Mutating a minibinder against NusB

The target is the bacterial transcription antitermination protein NusB: MSNNRSKARAAALQGLYQWQLTGQDVDTIDVGFIFQGTRGIDQAYFQELLQGVPQQQQALDECLGPFLDRPINEVDPVECTILRIGAFELLFRSDIPYRVVLNEAIELAKRFGAEHGHRYVNGILDKVARKVRAIEFQAQASRRRLQTQR

The starting minibinder: MKKSEEEKQLKKILRILAFQFQFVLHGESGRKLRKRIEKLAKNGEGAEKAFKEAMKMMKKRAEKHPDKKEILERIVKRLKKELKEVKKLLKRRR

All structures and binding outcomes described here come from computation, and none has been measured.

1. In which direction do R15→A and F19→V shift affinity for the target? Prediction: Steeply downward from the starting design, which remains the running best. In the binder's first helix, R15 rests on target L21, while F19 nestles among target L13, Q14, Y17, V78 and F112. The variant cannot be placed reliably on NusB. Two much shorter side chains probably leave this largely hydrophobic surface uncovered, though their separate effects are unknown.

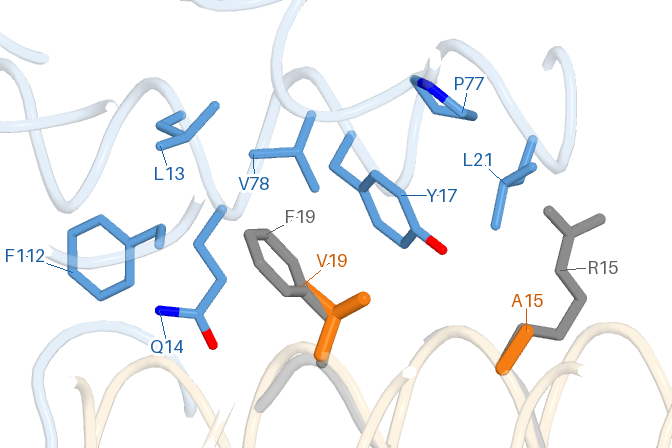
R15→A and F19→V near target Y17, L21, V78 and F112, with old side chains gray, new ones orange and target residues blue. In every panel, a dashed line is a polar contact in that particular model; the discussion ignores those that don't recur across predictions.

2. Is the variant with H26→F and R78→S a stronger or weaker binder than the running best? Prediction: Weaker, so it is set aside. Binder H26, in a loop, only grazes target R111, and phenylalanine lies against it more fully. In helix 4, serine gives up R78's faint contact with target F33. These small changes do not clearly explain the decline.

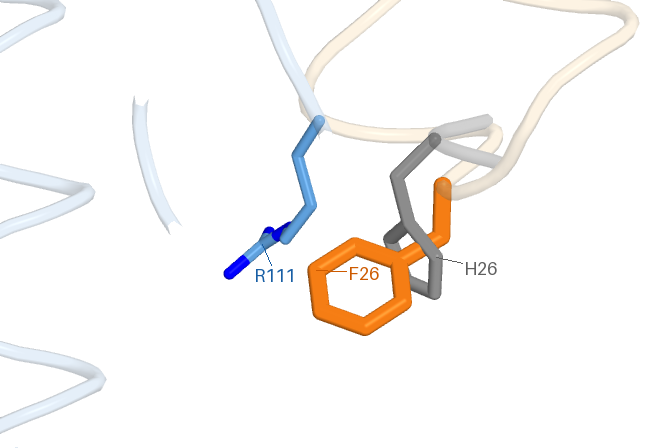
H26→F beside target R111, with the old binder overlaid on the new pose.

3. How does the variant with Q22→W and R34→L fare against the target compared with the running best? Prediction: It fares far worse, and neither mutation is kept. Binder Q22 in helix 1 hydrogen-bonds to the backbone of target F112, and R34 in helix 2 brushes target Y17, V78 and F112. No dependable bound arrangement emerges for the variant. Tryptophan may be too bulky here, but the leucine could also contribute.

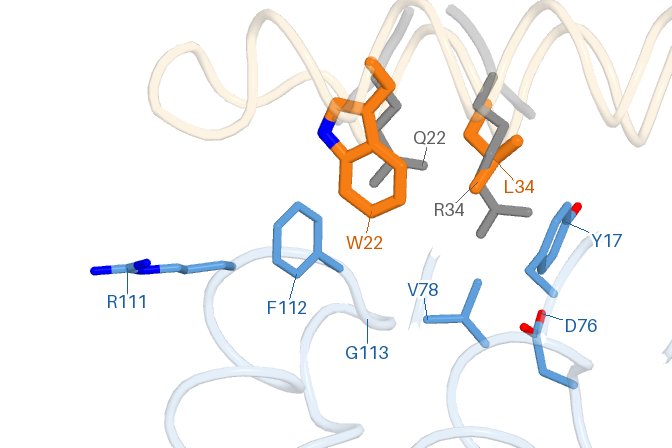
Q22→W and R34→L near target Y17, V78 and F112.

4. Which way does affinity move with F19→W and Q20→M? Prediction: Sharply downward, leaving the running best unchanged. These neighbors in binder helix 1 both touch target Q14, with F19 also reaching the hydrophobic patch around target Y17 and Q20 reaching target F33. The variant's placement is too uncertain to describe new contacts. The patch may accommodate phenylalanine better than a larger ring, although losing the polar glutamine may matter too.

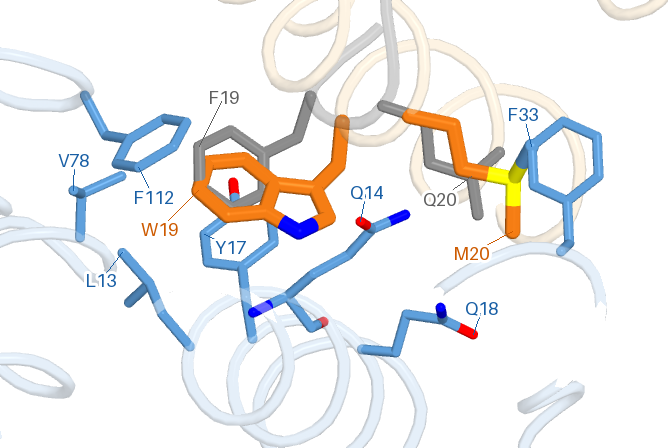
F19→W and Q20→M among target Q14, Y17, F33 and F112.

5. Do I16→W and F23→L make a stronger or weaker binder than the running best? Prediction: Much weaker, and both are dropped. On binder helix 1, I16 leans against target Q18, and F23 sits among target A10, Q14, I34 and F112. The mutated binder finds no convincing position on the target. Crowding at position 16, poorer filling at position 23, or both could be responsible.

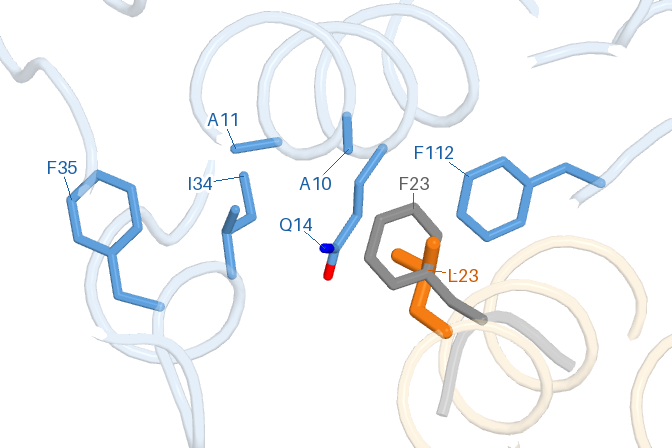
F23→L surrounded by target A10, Q14, I34 and F112.

6. How does the design fare with R78→K and L79→W? Prediction: It fares better and becomes the running best. Both mutations lie in binder helix 4. L79 has no lasting target contact, whereas tryptophan reaches target Q18, and K78 settles against target F33, which arginine only skims. Elsewhere, binder Q20 trades target F33 for I34, and binder K12 and E38 lose hydrogen bonds to the target. The added packing plausibly outweighs those losses, but neither mutation can be credited alone.

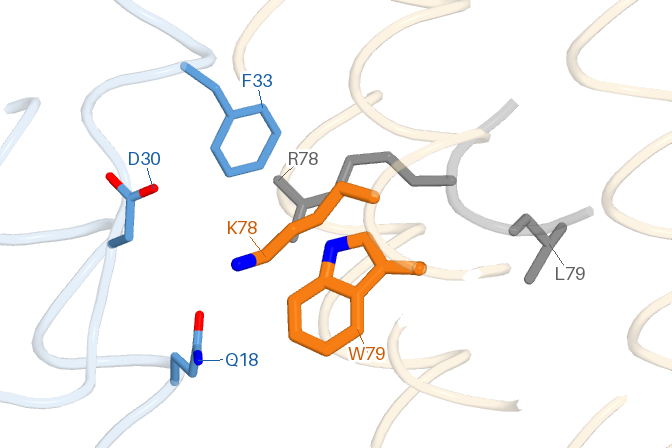
R78→K and L79→W facing target Q18, D30 and F33.

7. In which direction do Q22→L and R74→F shift affinity? Prediction: Downward; affinity likely drops a long way, so the trial 6 design stays. In binder helix 1, leucine preserves Q22's packing against target F112. In helix 4, phenylalanine still touches target F33 but loses R74's hydrogen bond to that residue's backbone and its contact with target Q36. Binder E38 meanwhile regains its hydrogen bond to target Y17. The contacts do not account for so large a fall.

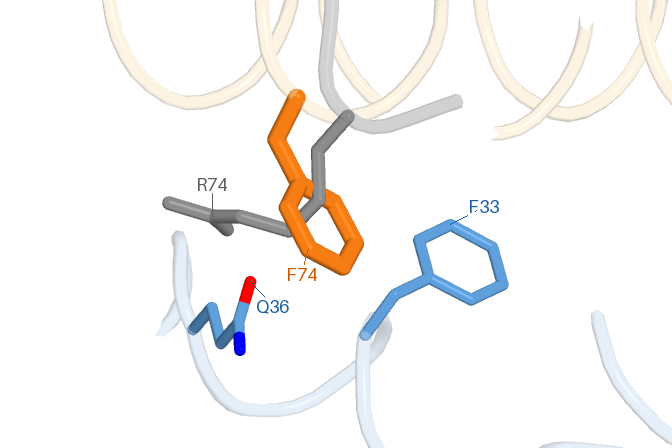
R74→F next to target F33 and Q36.

8. Is the variant with K12→M and F19→Y stronger or weaker than the running best? Prediction: Far weaker, and it is discarded. In binder helix 1, methionine makes firmer contact with target T22 than K12 does. Tyrosine retains target Y17 and V78 but loses F19's packing with target L13, Q14 and F112, along with the hydrogen bond from its own backbone to Q14. The added hydroxyl may keep the ring from seating in this hydrophobic patch, though its effect is not isolated.

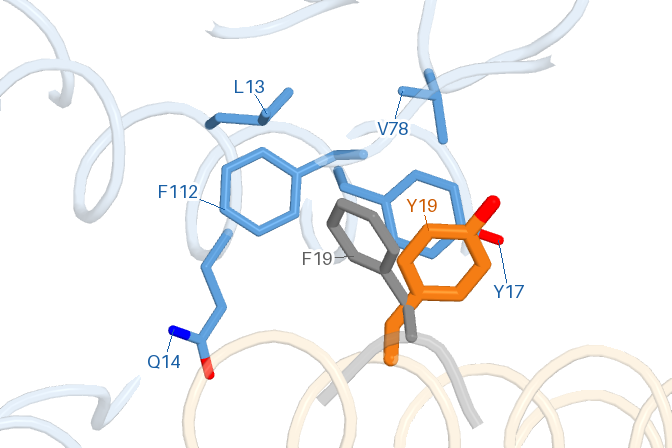
F19→Y amid target L13, Q14, Y17, V78 and F112.

9. How does the variant with F23→L and G27→E compare with the running best? Prediction: It fares worse and is not carried forward. Leucine in binder helix 1 maintains contact with target A10, Q14, F35 and F112 but no longer reaches I34. Binder position 27, in a loop, stays clear of the target either way. Incomplete filling by leucine is a reasonable explanation, although replacing a flexible glycine could also strain the loop.

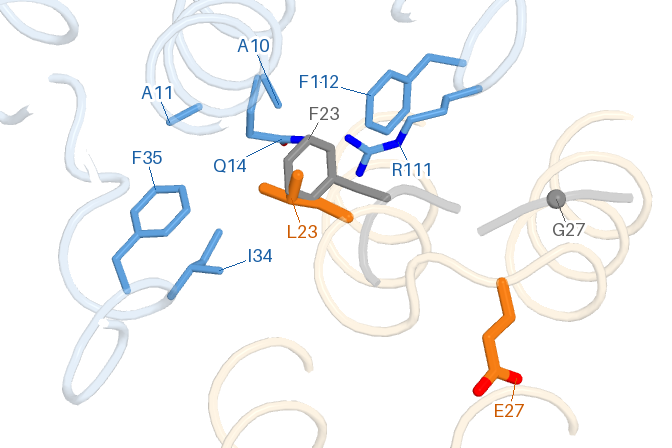
F23→L and G27→E shown with target A10, Q14, I34, F35 and F112.

10. Which way do Q22→H and R74→L move affinity? Prediction: Neither direction; affinity is likely about unchanged, and the running best stands. Histidine in binder helix 1 keeps Q22's contact with target F112 and adds a hydrogen bond to the backbone of target R111. Leucine in helix 4 loses R74's hydrogen bond and only brushes target F33 and Q36. The gain and loss may cancel, or both may be minor.

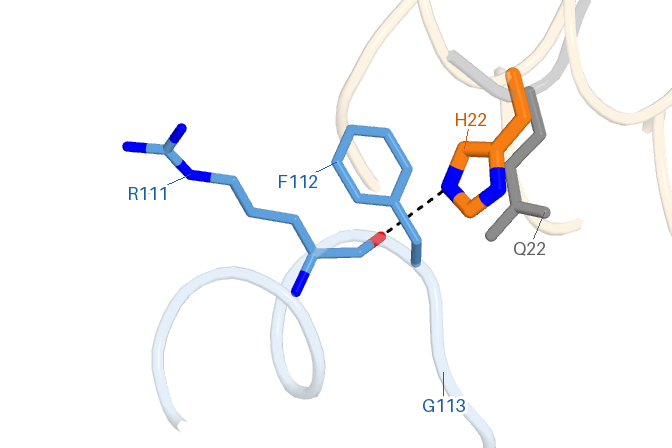
Q22→H alongside target R111, F112 and G113.

11. Is the binder stronger or weaker with I16→G and F19→M? Prediction: Weaker, so neither helix 1 mutation is retained. Glycine removes I16's packing against target Q18, and methionine holds target Y17, V78 and F112 while releasing L13 and Q14. The binder shifts, and its R15 leaves target L21 for a salt bridge with target D76. A flexible chain probably substitutes imperfectly for the phenyl ring, and glycine may also loosen the helix.

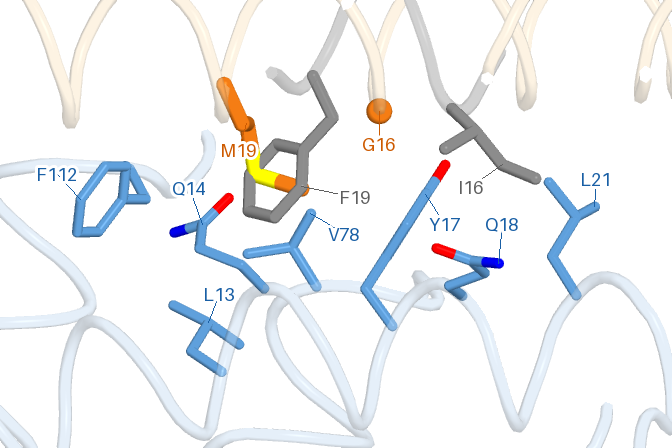
I16→G and F19→M near target Q14, Y17, Q18, V78 and F112.

12. How does the variant with F23→Y and R34→F fare against the target? Prediction: It fares better and takes over as the running best. Tyrosine in binder helix 1 preserves F23's contacts, adds packing against target R111 and hydrogen-bonds to it through the binder backbone. In helix 2, phenylalanine lies against target Y17 and V78, which R34 scarcely reaches. Binder H26 also engages target R111, while binder R31 loses its hydrogen bond to target K110. Aromatic rings seem to suit these largely nonpolar surfaces, though each mutation's share is unknown.

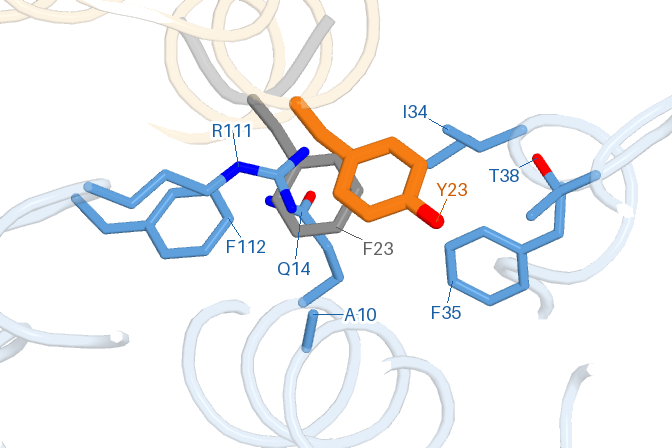
F23→Y among target A10, Q14, I34, T38, R111 and F112.

13. In which direction do Q22→L and I71→W shift affinity? Prediction: Upward; affinity likely rises, making this the running best. In binder helix 4, I71 hardly meets target I34, but tryptophan spreads across target F33, I34 and G37 and hydrogen-bonds to the F33 backbone. In helix 1, leucine keeps target F112 but gives up Q22's hydrogen bond to the target R111 backbone. Binder Y23 gains a hydrogen bond to target T38, and binder R31 recovers its bond to target K110. Tryptophan's broad ring and NH donor offer a plausible explanation, although it is not tested alone.

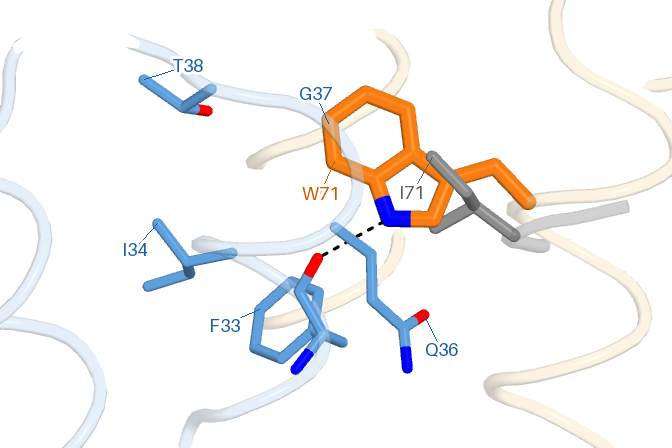
I71→W beside target F33, I34, Q36, G37 and T38.

14. Do I13→L and R74→Y give a stronger or weaker binder than the running best? Prediction: Neither, about on par with it, so they are not adopted. Binder position 13 in helix 1 makes no persistent target contact before or after. In helix 4, tyrosine exchanges R74's hydrogen bond to target Q36 for packing against target F33 and Q36. Binder W71 picks up target Q36 as binder W79 loses target Q18, suggesting a roughly even trade.

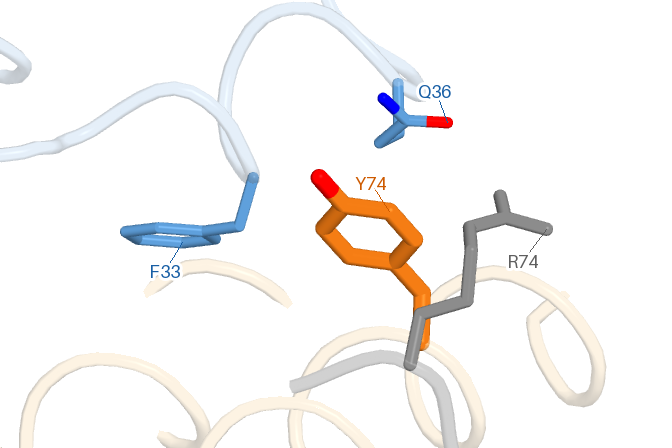
R74→Y facing target F33 and Q36.

15. How does the design fare with Y23→N and K35→M? Prediction: It fares worse, and the running best holds. The smaller asparagine in binder helix 1 still touches target Q14, I34 and F112 and adds F35, but loses A10, F33 and the hydrogen bond to T38. In helix 2, methionine forfeits K35's salt bridge with target D76 and its contact with target A114. Either the missing ring or the missing charge could explain the decline.

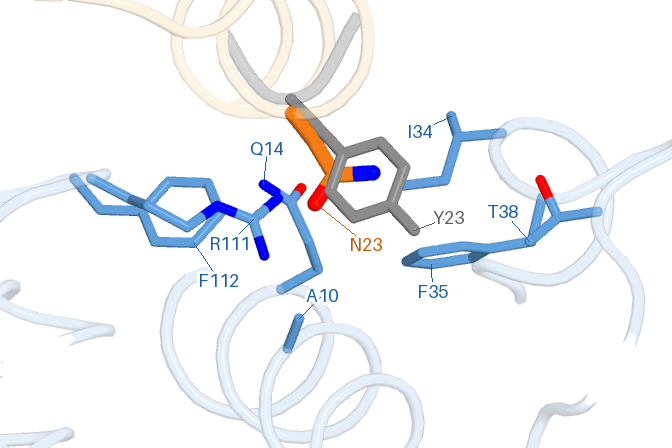
Y23→N amid target A10, Q14, I34, F35, T38 and F112.

16. Which way does affinity shift with Q20→N and K78→E? Prediction: Strongly downward, so both mutations are left behind. Asparagine in binder helix 1 keeps Q20's contact with target F33 and hydrogen-bonds to target Q14. However, binder F19 and Y23 lose their hydrogen bonds to target Q14 and T38, and binder F34 slips off target V78. In helix 4, K78 lightly touches target D30, while glutamate makes no stable contact. The shorter amide may disturb its neighbors, and glutamate may be repelled by D30.

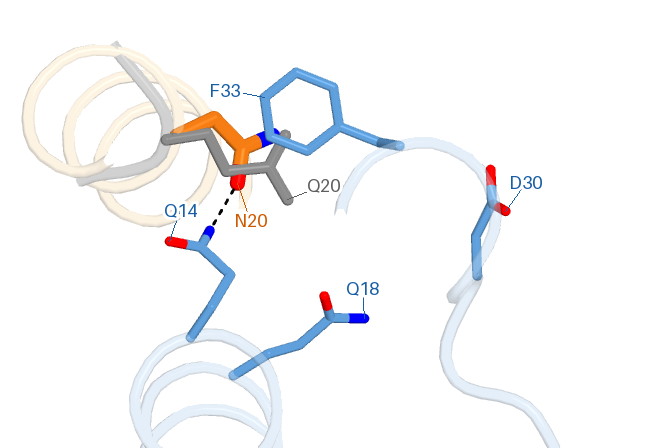
Q20→N near target Q14, Q18, D30 and F33.

The best design overall comes from trial 13 and carries Q22→L, F23→Y, R34→F, I71→W, R78→K and L79→W. It is predicted to bind far better than the starting design, with a confidently modelled interface.

Its sequence: MKKSEEEKQLKKILRILAFQFLYVLHGESGRKLFKRIEKLAKNGEGAEKAFKEAMKMMKKRAEKHPDKKEWLERIVKKWKKELKEVKKLLKRRR

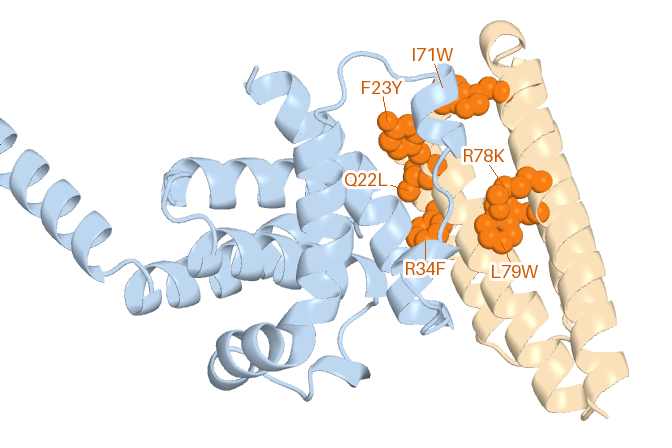
The whole final complex, with the target pale blue, the binder pale orange and side chains that differ from the start as orange spheres.

What does NusB want from a binder? The predictions favor aromatic side chains from three helices, each sized to its site. Helix 1 supplies phenylalanine at 19 for the patch formed by target L13, Y17, V78 and F112, and tyrosine at 23 for target A10, I34 and T38. Phenylalanine at 34 in helix 2 adds cover over target Y17 and V78. In helix 4, tryptophan at 71 covers target F33 and I34, and tryptophan at 79 reaches target Q18.

Around this core, the favored design keeps polar partners: binder R31 for the backbone of target K110, and binder K35 for target D76. Binder positions 22 and 74 appear more permissive, though results there depend on the combination.

The predictions argue against replacing binder F19, even with another aromatic residue, and against shrinking position 23. They also disfavor designs that replace binder I16 with glycine or tryptophan, or that shorten Q20 while placing an acid at 78. Because every trial pairs two mutations, each single-position preference remains an inference.